Q: How does a small helical binder grip a surface where greasy side chains sit right beside charged ones?

A: It has to cover the hydrocarbon without stranding the charges away from water or a partner. Here that surface belongs to a bacterial ferritin-like domain-containing protein. Every structure and effect described is computed, from a model's assessment of the interface, and none is measured.

Q: These are the sequences.

Target: MAQVAPTIPHTAAMKNVNHNLISTLDNKLDAVWRYDTYIQDARQQGCMDCVRVLEQLKQEEIRQIQMLREEIAKHVQKGQFD

Starting minibinder: SRAEFILRELFDLAPELGGHETLVLAILNIALRHVRNLPPSTTRRERDRLEALVEGFAAWARRAAAGARPSRDAYRREIRKAVRRARQ

Here is the predicted structure of the unmutated complex.
């Protein structure tokens, strides 16, 4: 294993709720990426009904990502992202 | 790539929130996990690019920890510098 990434400063303890917000955001970003592949596959295979469903699901993920970003921002603004 | 998309979206949180240390460290830890878990099919060039992105964010985070409050533009400049250094 290469000389690892620079030494990270001491990690402050993080409450589970804040960790879970970030982890959920991470997972949903991954899902948004996967939807692009799924939509392209559906187009290439000619299932336009599949395309419509998958596009709707992707938009719902994007909306949920924005909700998470906003909640995280509120925690930081209030000094509660600890 | 998938990893690059995710990393850029996560890194964008920190500058908007004033570089809050706990958030920055959480984001950095997640980013390092993504780089560590890259598929075997990932090219060396893509690995180098992703590592440079992480290094740029880490450099920005050290400045934030030292009391600087970098803007989104400053963050992006640090990322670009890290990418250039990784390519030399």
């Amino acid at each position: 294993m290469a000389q690892v990434a620079p030494t990270i400063p001491h990690t402050a303890a993080m409450k589970n709720v804040n960790h879970n917000l970030i982890s959920t955001l991470d997972n949903k970003l991954d899902a948004v990426w996967r939807y692009d592949t799924y939509i392209q596959d559906a187009r290439q295979q000619g299932c336009m009904d599949c395309v419509r469903v998958l596009e709707q699901l992707k938009q719902e993920e994007i909306r949920q990502i924005q909700m998470l970003r906003e909640e995280i921002a509120k925690h930081v603004q209030k000094g509660q992202f600890d | 790539s998938r990893a690059e998309f995710i990393l850029r979206e996560l890194f964008d949180l920190a500058p908007e929130l004033g570089g809050h240390e706990t958030l920055v460290l959480a984001i950095l830890n997640i980013a390092l996990r993504h780089v560590r878990n890259l598929p075997p099919s990932t090219t060396r060039r893509e690995r180098d690019r992703l590592e440079a992105l992480v290094e740029g964010f880490a450099a920005w985070a050290r400045r934030a920890a030292a009391g600087a409050r970098p803007s989104r533009d400053a963050y992006r400049r640090e990322i670009r510098k890290a990418v250039r250094r990784a390519r030399q």

Each substitution is in the binder, and each mutant is built on and compared with the current lead, initially this design. Does binding get worse or better with asparagine in place of Ile6 and serine in place of Asn29?

A: Worse, the prediction says. Ile6, in helix 1, lies against the target's Leu29 and Asp30. Asparagine still reaches that leucine and hydrogen-bonds to the target's Asp26 and Asp30, but the binder moves and helix 2 loses hydrophobic contacts. Position 29 is peripheral either way. The new bonds may not repay the cost of shedding water.

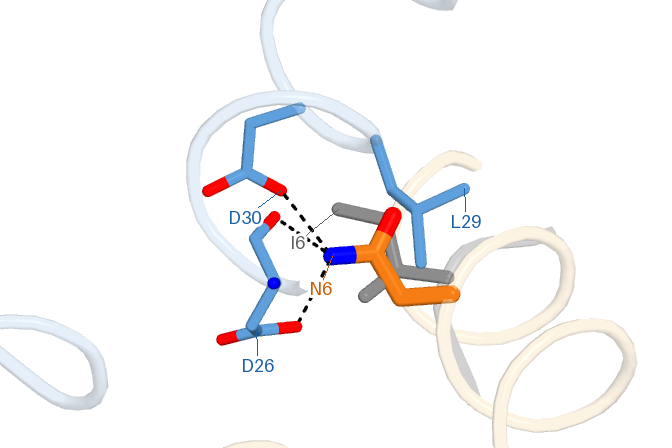
Asparagine in place of Ile6 near the target's Asp26, Leu29 and Asp30, with the old side chain gray, the new one orange and target residues blue. Dashes in these pictures mark polar contacts in a single prediction; the text follows the consensus of the predictions, so the two can differ.

Q: Suppose the current lead acquires tyrosine in place of Leu13 and methionines in place of Glu21 and Asn29. Which way does binding move?

A: Probably nowhere; the prediction stays flat. Leu13 rests on the target's Arg69. Tyrosine also reaches the target's Leu25 and Ile72 and hydrogen-bonds to the arginine's backbone, while the methionines contribute little contact. The binder shifts and its Leu23 leaves the target's Ile22, so gains and losses may cancel.

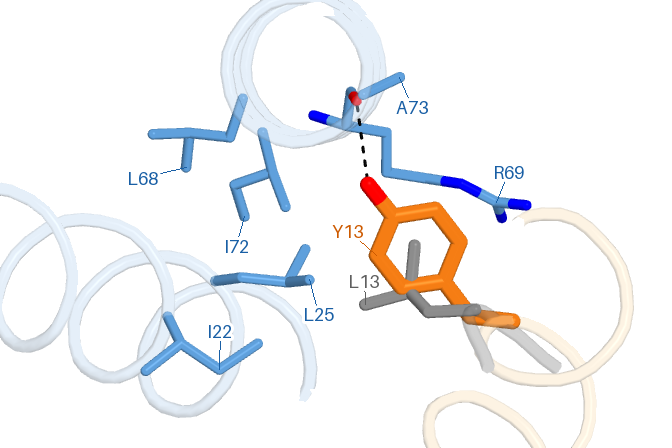
Tyrosine in place of Leu13 among the target's Leu25, Arg69 and Ile72.

Q: Are glutamine in place of Glu21, tryptophan in place of Leu25 and lysine in place of Arg62 worth it?

A: Not for binding; no change is expected. The binder's Leu25 only grazes the target, whereas tryptophan settles against the target's Ile8 and Thr11. The other two positions stay marginal. Extra coverage of this loop brings no evident return.

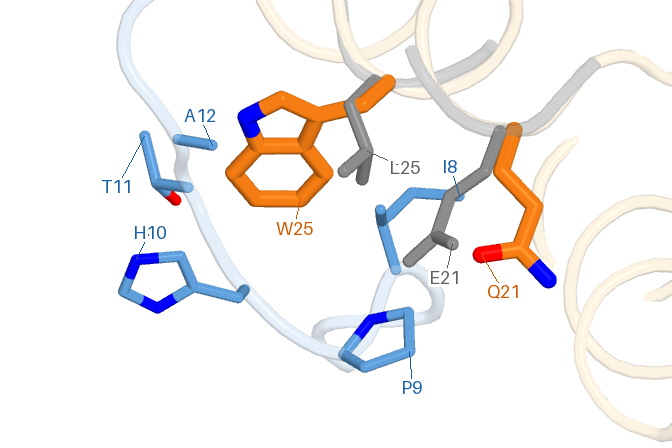
Tryptophan in place of Leu25 and glutamine in place of Glu21 beside the target's Ile8 through Ala12.

Q: Will the mutant with isoleucine in place of Leu28 bind worse?

A: No, it is predicted to bind better, and it becomes the current lead. Neither side chain at this helix 2 position keeps contact with the target. Elsewhere, the binder's Glu9 gains a backbone hydrogen bond to the target's Arg69, and its Leu23 leaves the target's Ile22. The effect seems indirect, perhaps through how the binder's helices nest.

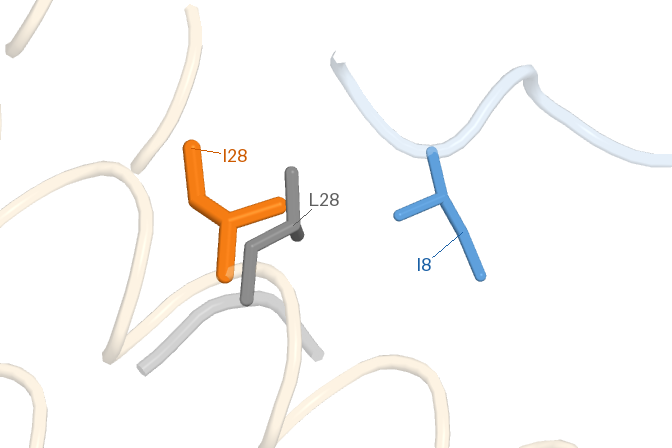
Isoleucine in place of Leu28, with the target's Ile8.

Q: Is binding worse or better with phenylalanine in place of Ile6 and arginine in place of Leu13?

A: Much worse, most likely, since the model cannot place the binder reliably. In the current lead, Ile6 meets the target's Leu29 and Asp30, and Leu13 meets its Leu25 and Arg69. The ring could crowd the first spot, or the new arginine could repel the target's, but the two cannot be separated.

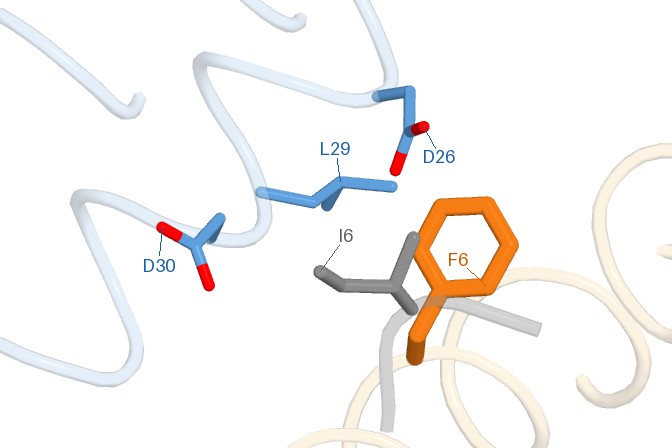
Phenylalanine in place of Ile6 near the target's Asp26, Leu29 and Asp30.

Q: With leucine in place of Ile6 and alanine in place of Leu13, where does binding go?

A: Sharply downward, by prediction. Leucine keeps Ile6's partners, but alanine scarcely reaches the target's Leu25 and Arg69. The binder resettles, gaining some contacts while its Phe5 loses the target's Val32 and its Thr22 loses the target's Phe81 and Asp82. A gap at position 13 is a plausible cause, though not an isolated one.

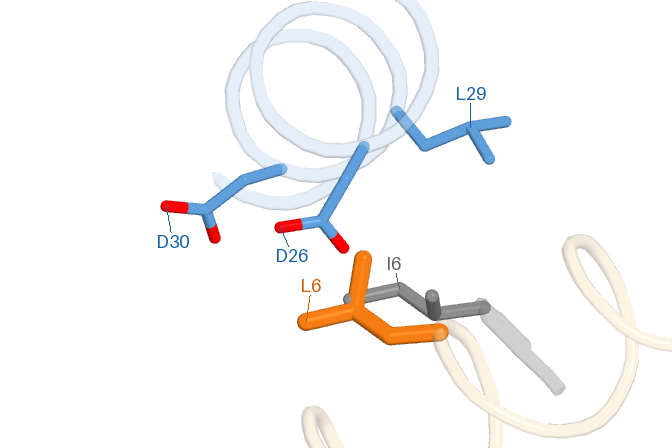
Leucine in place of Ile6 beside the target's Asp26, Leu29 and Asp30.

Q: How about isoleucine in place of Phe5? Worth it?

A: Probably not; binding is predicted to fall steeply. Phe5, in helix 1, spans the target's Leu29, Val32 and Trp33, and with isoleucine no dependable arrangement emerges. This lone substitution suggests that being hydrophobic is not enough, and that the patch needs the ring's broad face.

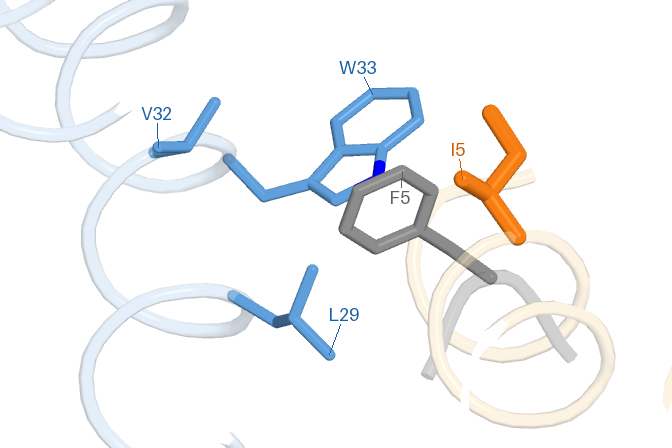
Isoleucine in place of Phe5 near the target's Leu29, Val32 and Trp33.

Q: Does glutamine in place of Glu9 weaken binding?

A: No, the two are predicted to bind about equally. Glutamine keeps Glu9's contact with the target's Leu29 but gives up the salt bridge and backbone hydrogen bond to the target's Arg69. Those links appear dispensable, perhaps because water competes for them.

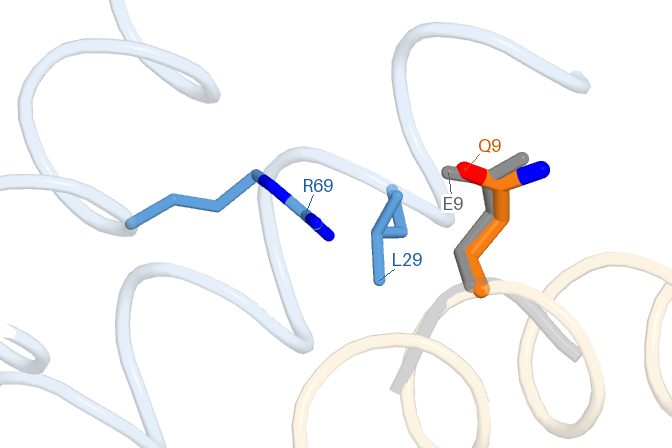
Glutamine in place of Glu9 with the target's Leu29 and Arg69.

Q: Do valine in place of Phe5 and lysine in place of Ile6 make binding worse or better?

A: Far worse, in the model, which finds no trustworthy complex. Both original residues cover the target's Leu29. Valine is smaller than the isoleucine already tried at position 5, so losing the ring could suffice, whatever lysine offers the nearby target aspartates.

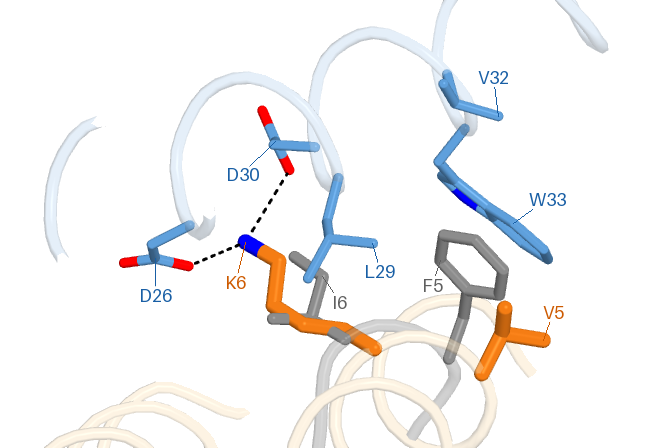
Valine in place of Phe5 and lysine in place of Ile6 near the target's Leu29, Asp30, Val32 and Trp33.

Q: If the current lead takes histidine in place of Phe5 and isoleucine in place of Leu25, which direction does binding move?

A: Downward, most likely. Histidine retains the target's Trp33 but loses its Leu29 and Val32, while the binder's Ile25 makes firmer contact with the target's Pro9. A smaller, polar ring seems to do only part of phenylalanine's job, which would fit a milder predicted loss than with isoleucine or valine at position 5.

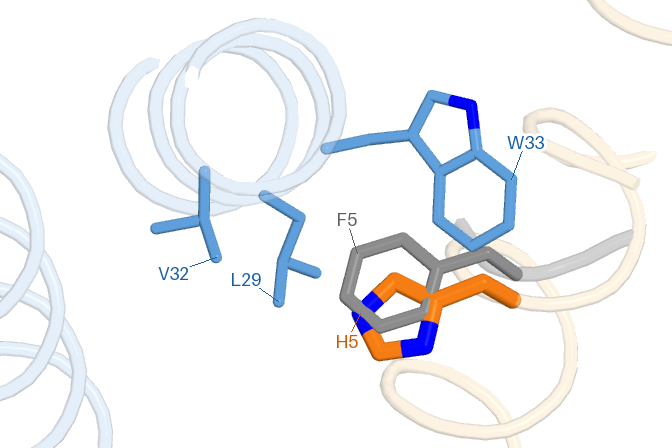
Histidine in place of Phe5 by the target's Leu29, Val32 and Trp33.

Q: Is it worth having aspartate in place of Glu9, methionine in place of Leu23 and glutamine in place of His34?

A: Probably not; a large drop in binding is expected, and the binder's placement becomes uncertain. In the current lead, Glu9 meets the target's Leu29 and Arg69, Leu23 its Val76 and Phe81, and His34 hydrogen-bonds to its Asp26. Three parts of the interface change together, so none can take the blame alone.

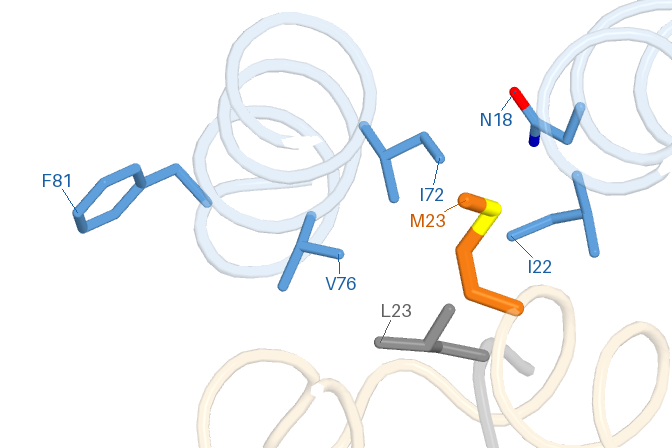
Methionine in place of Leu23 near the target's Ile22, Ile72, Val76 and Phe81.

Q: Will binding be worse with asparagine in place of His20 and aspartate in place of Ser71?

A: No, better, according to the prediction, and this mutant becomes the current lead. His20, in the loop after helix 1, leans on the target's Val76 and Phe81. With the binder slightly differently arranged, asparagine keeps the valine and hydrogen-bonds to Phe81's backbone. A compact amide may suit that edge, though position 71, away from the target in helix 4, could also contribute.

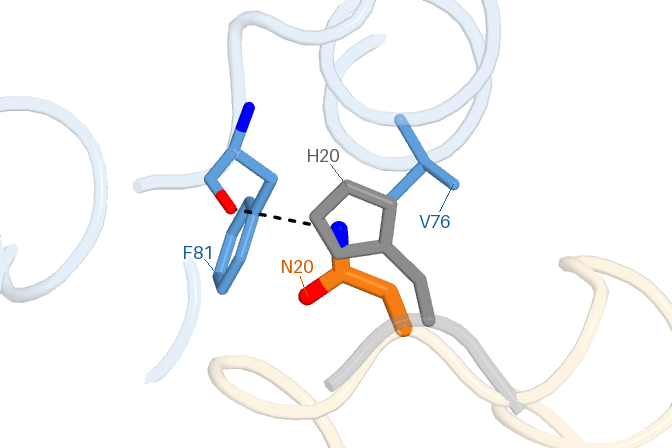
Asparagine in place of His20 beside the target's Val76 and Phe81.

Q: Worse or better with asparagine in place of Thr22 and valine in place of the binder's Arg69?

A: Worse, most likely. Thr22, early in helix 2, touches the target's Met14, Phe81 and Asp82. Asparagine keeps only Phe81 and bonds to its backbone, while the binder shifts and its Asn20 loses that same bond. Threonine's branched shape may fill this corner better. The binder's position 69 contacts the target in neither form.

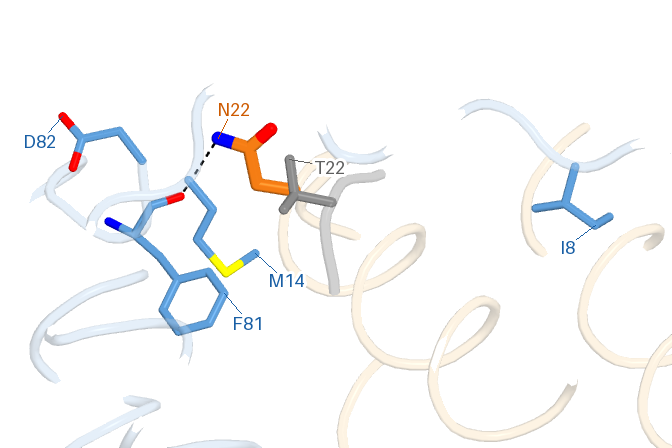
Asparagine in place of Thr22 among the target's Met14, Phe81 and Asp82.

Q: Imagine isoleucine in place of Leu10, tyrosine in place of Leu23 and leucine in place of His34. Which way does binding go?

A: Far downward, the model suggests. Leu10 covers the target's Leu25 and Leu29, but isoleucine merely brushes the latter. Tyrosine stays on the target's Phe81, while Leu34 cannot make histidine's hydrogen bond to the target's Asp26. The binder moves and Asn20 loses its backbone partner. Both hydrophobic and polar losses may matter.

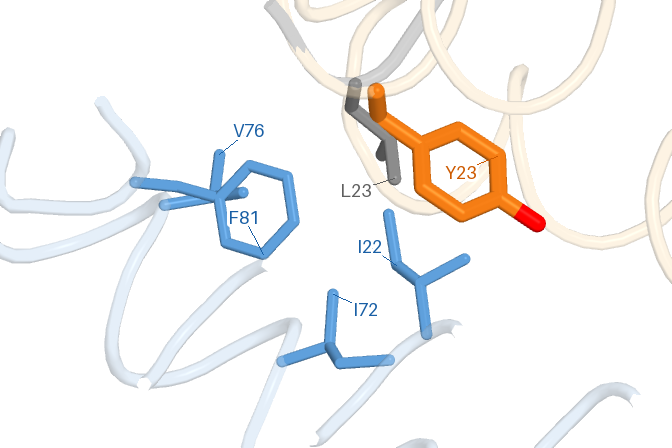
Tyrosine in place of Leu23 near the target's Ile22, Ile72, Val76 and Phe81.

Q: Are aspartate in place of Asn20 and glutamine in place of Arg76 worthwhile?

A: Probably not; predicted binding falls a long way. Aspartate still touches the target's Val76, but the hydrogen bond to its Phe81 backbone disappears and the binder shifts. Unlike asparagine or histidine, a charged aspartate cannot donate to a backbone carbonyl, which may explain the loss. The binder's position 76 is off the interface, though an indirect effect remains possible.

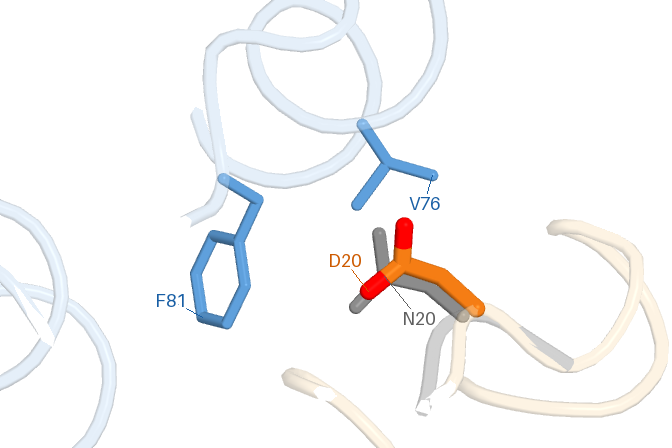
Aspartate in place of Asn20 beside the target's Val76 and Phe81.

Q: Does the mutant with glutamates in place of Arg2 and Arg62 and arginine in place of Ile6 bind worse?

A: Yes, far worse in the prediction. Arg2's salt bridge to the target's Asp30 becomes a meeting of like charges. Arg6 pairs with the target's Asp26 and Asp30 but abandons its Leu29, and the binder's Leu10 slips off the target's Leu25. Glu62 is marginal. The new salt bridges apparently cannot offset repulsion and lost hydrophobic cover.

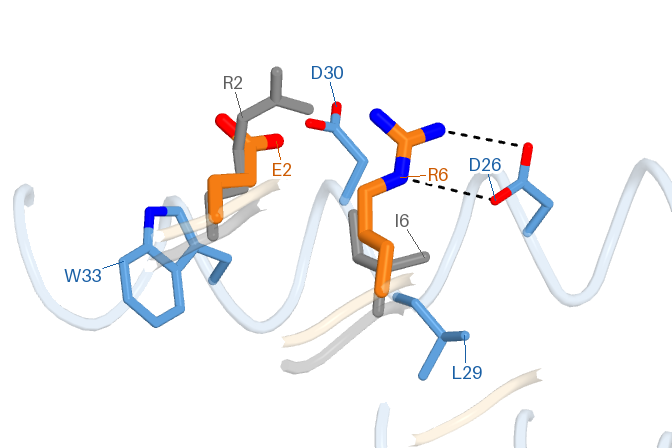
Glutamate in place of Arg2 and arginine in place of Ile6 by the target's Asp26, Leu29, Asp30 and Trp33.

Q: Does valine in place of Ala58 leave binding worse or better?

A: Worse, most likely. Neither residue at this helix 3 position engages the target, yet the binder shifts, bringing its Arg2 near the target's like-charged Arg34. Valine's bulk and lower helix preference could disturb the bundle; direct contacts offer no explanation.

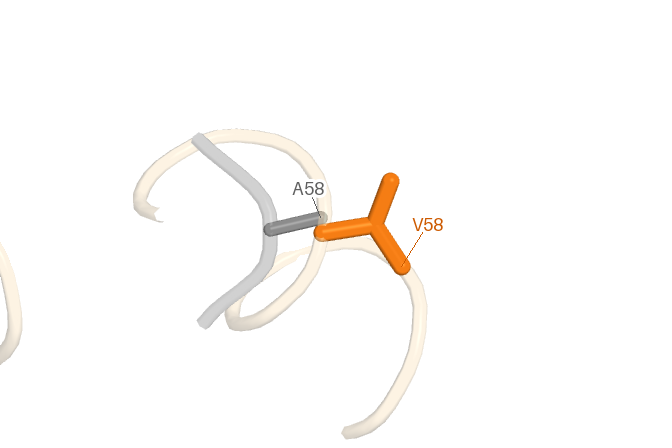
Valine in place of Ala58, with no target residue close enough to draw.

Q: If the current lead gains isoleucines in place of Pro15 and Arg72 and aspartate in place of Pro70, where does binding move?

A: Strongly upward, by prediction, making this the current lead. None of these positions, in helices 1 and 4, holds contact with the target before or after. The binder resettles so that its Glu16 pairs with the target's Arg69, Leu17 reaches the target's Ile72, and Asn20 rests on the target's Phe81. Removing prolines may let the helices form more regularly, but no substitution can be credited individually.

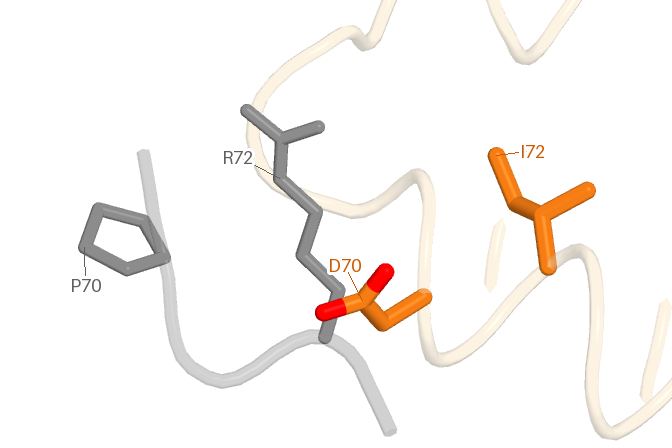
Isoleucine in place of Arg72 and aspartate in place of Pro70, with the old binder laid onto the new pose and no target residue close enough to draw.

Q: Which design is best overall?

A: That last mutant, with a confidently modelled interface and far better predicted binding than the start. It carries Ile15, Asn20, Ile28, Asp70, Asp71 and Ile72.

Final binder: SRAEFILRELFDLAIELGGNETLVLAIINIALRHVRNLPPSTTRRERDRLEALVEGFAAWARRAAAGARDDIDAYRREIRKAVRRARQ

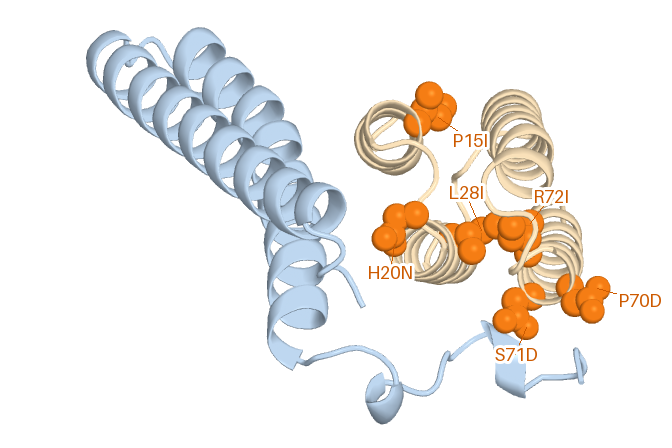
The whole final complex, with the target pale blue, the binder pale orange and side chains that differ from the start as orange spheres.

Q: So what does this target want from a binder?

A: The predictions favor a hydrophobic stripe along helix 1, most clearly Phe5 over the target's Leu29, Val32 and Trp33. Ile6, Leu10, Leu13 and Leu17 continue it toward the target's Leu25, Ile72 and Val76. Near the target's Phe81, they favor a neutral hydrogen-bond donor at position 20, supported by Thr22 and Leu23. The binder's Arg2, Arg33 and His34 answer the target's Asp30 and Asp26, and its Glu16 answers the target's Arg69, whereas the charge on Glu9 appears optional.

They disfavor replacing Phe5 with smaller side chains and, on evidence from combined substitutions, trading Ile6 for polar residues, shrinking Leu13, or putting acids at positions 2 and 20. Extra contacts alone bring no dependable gain, and positions away from the target deserve attention, since five of the six retained substitutions lie there.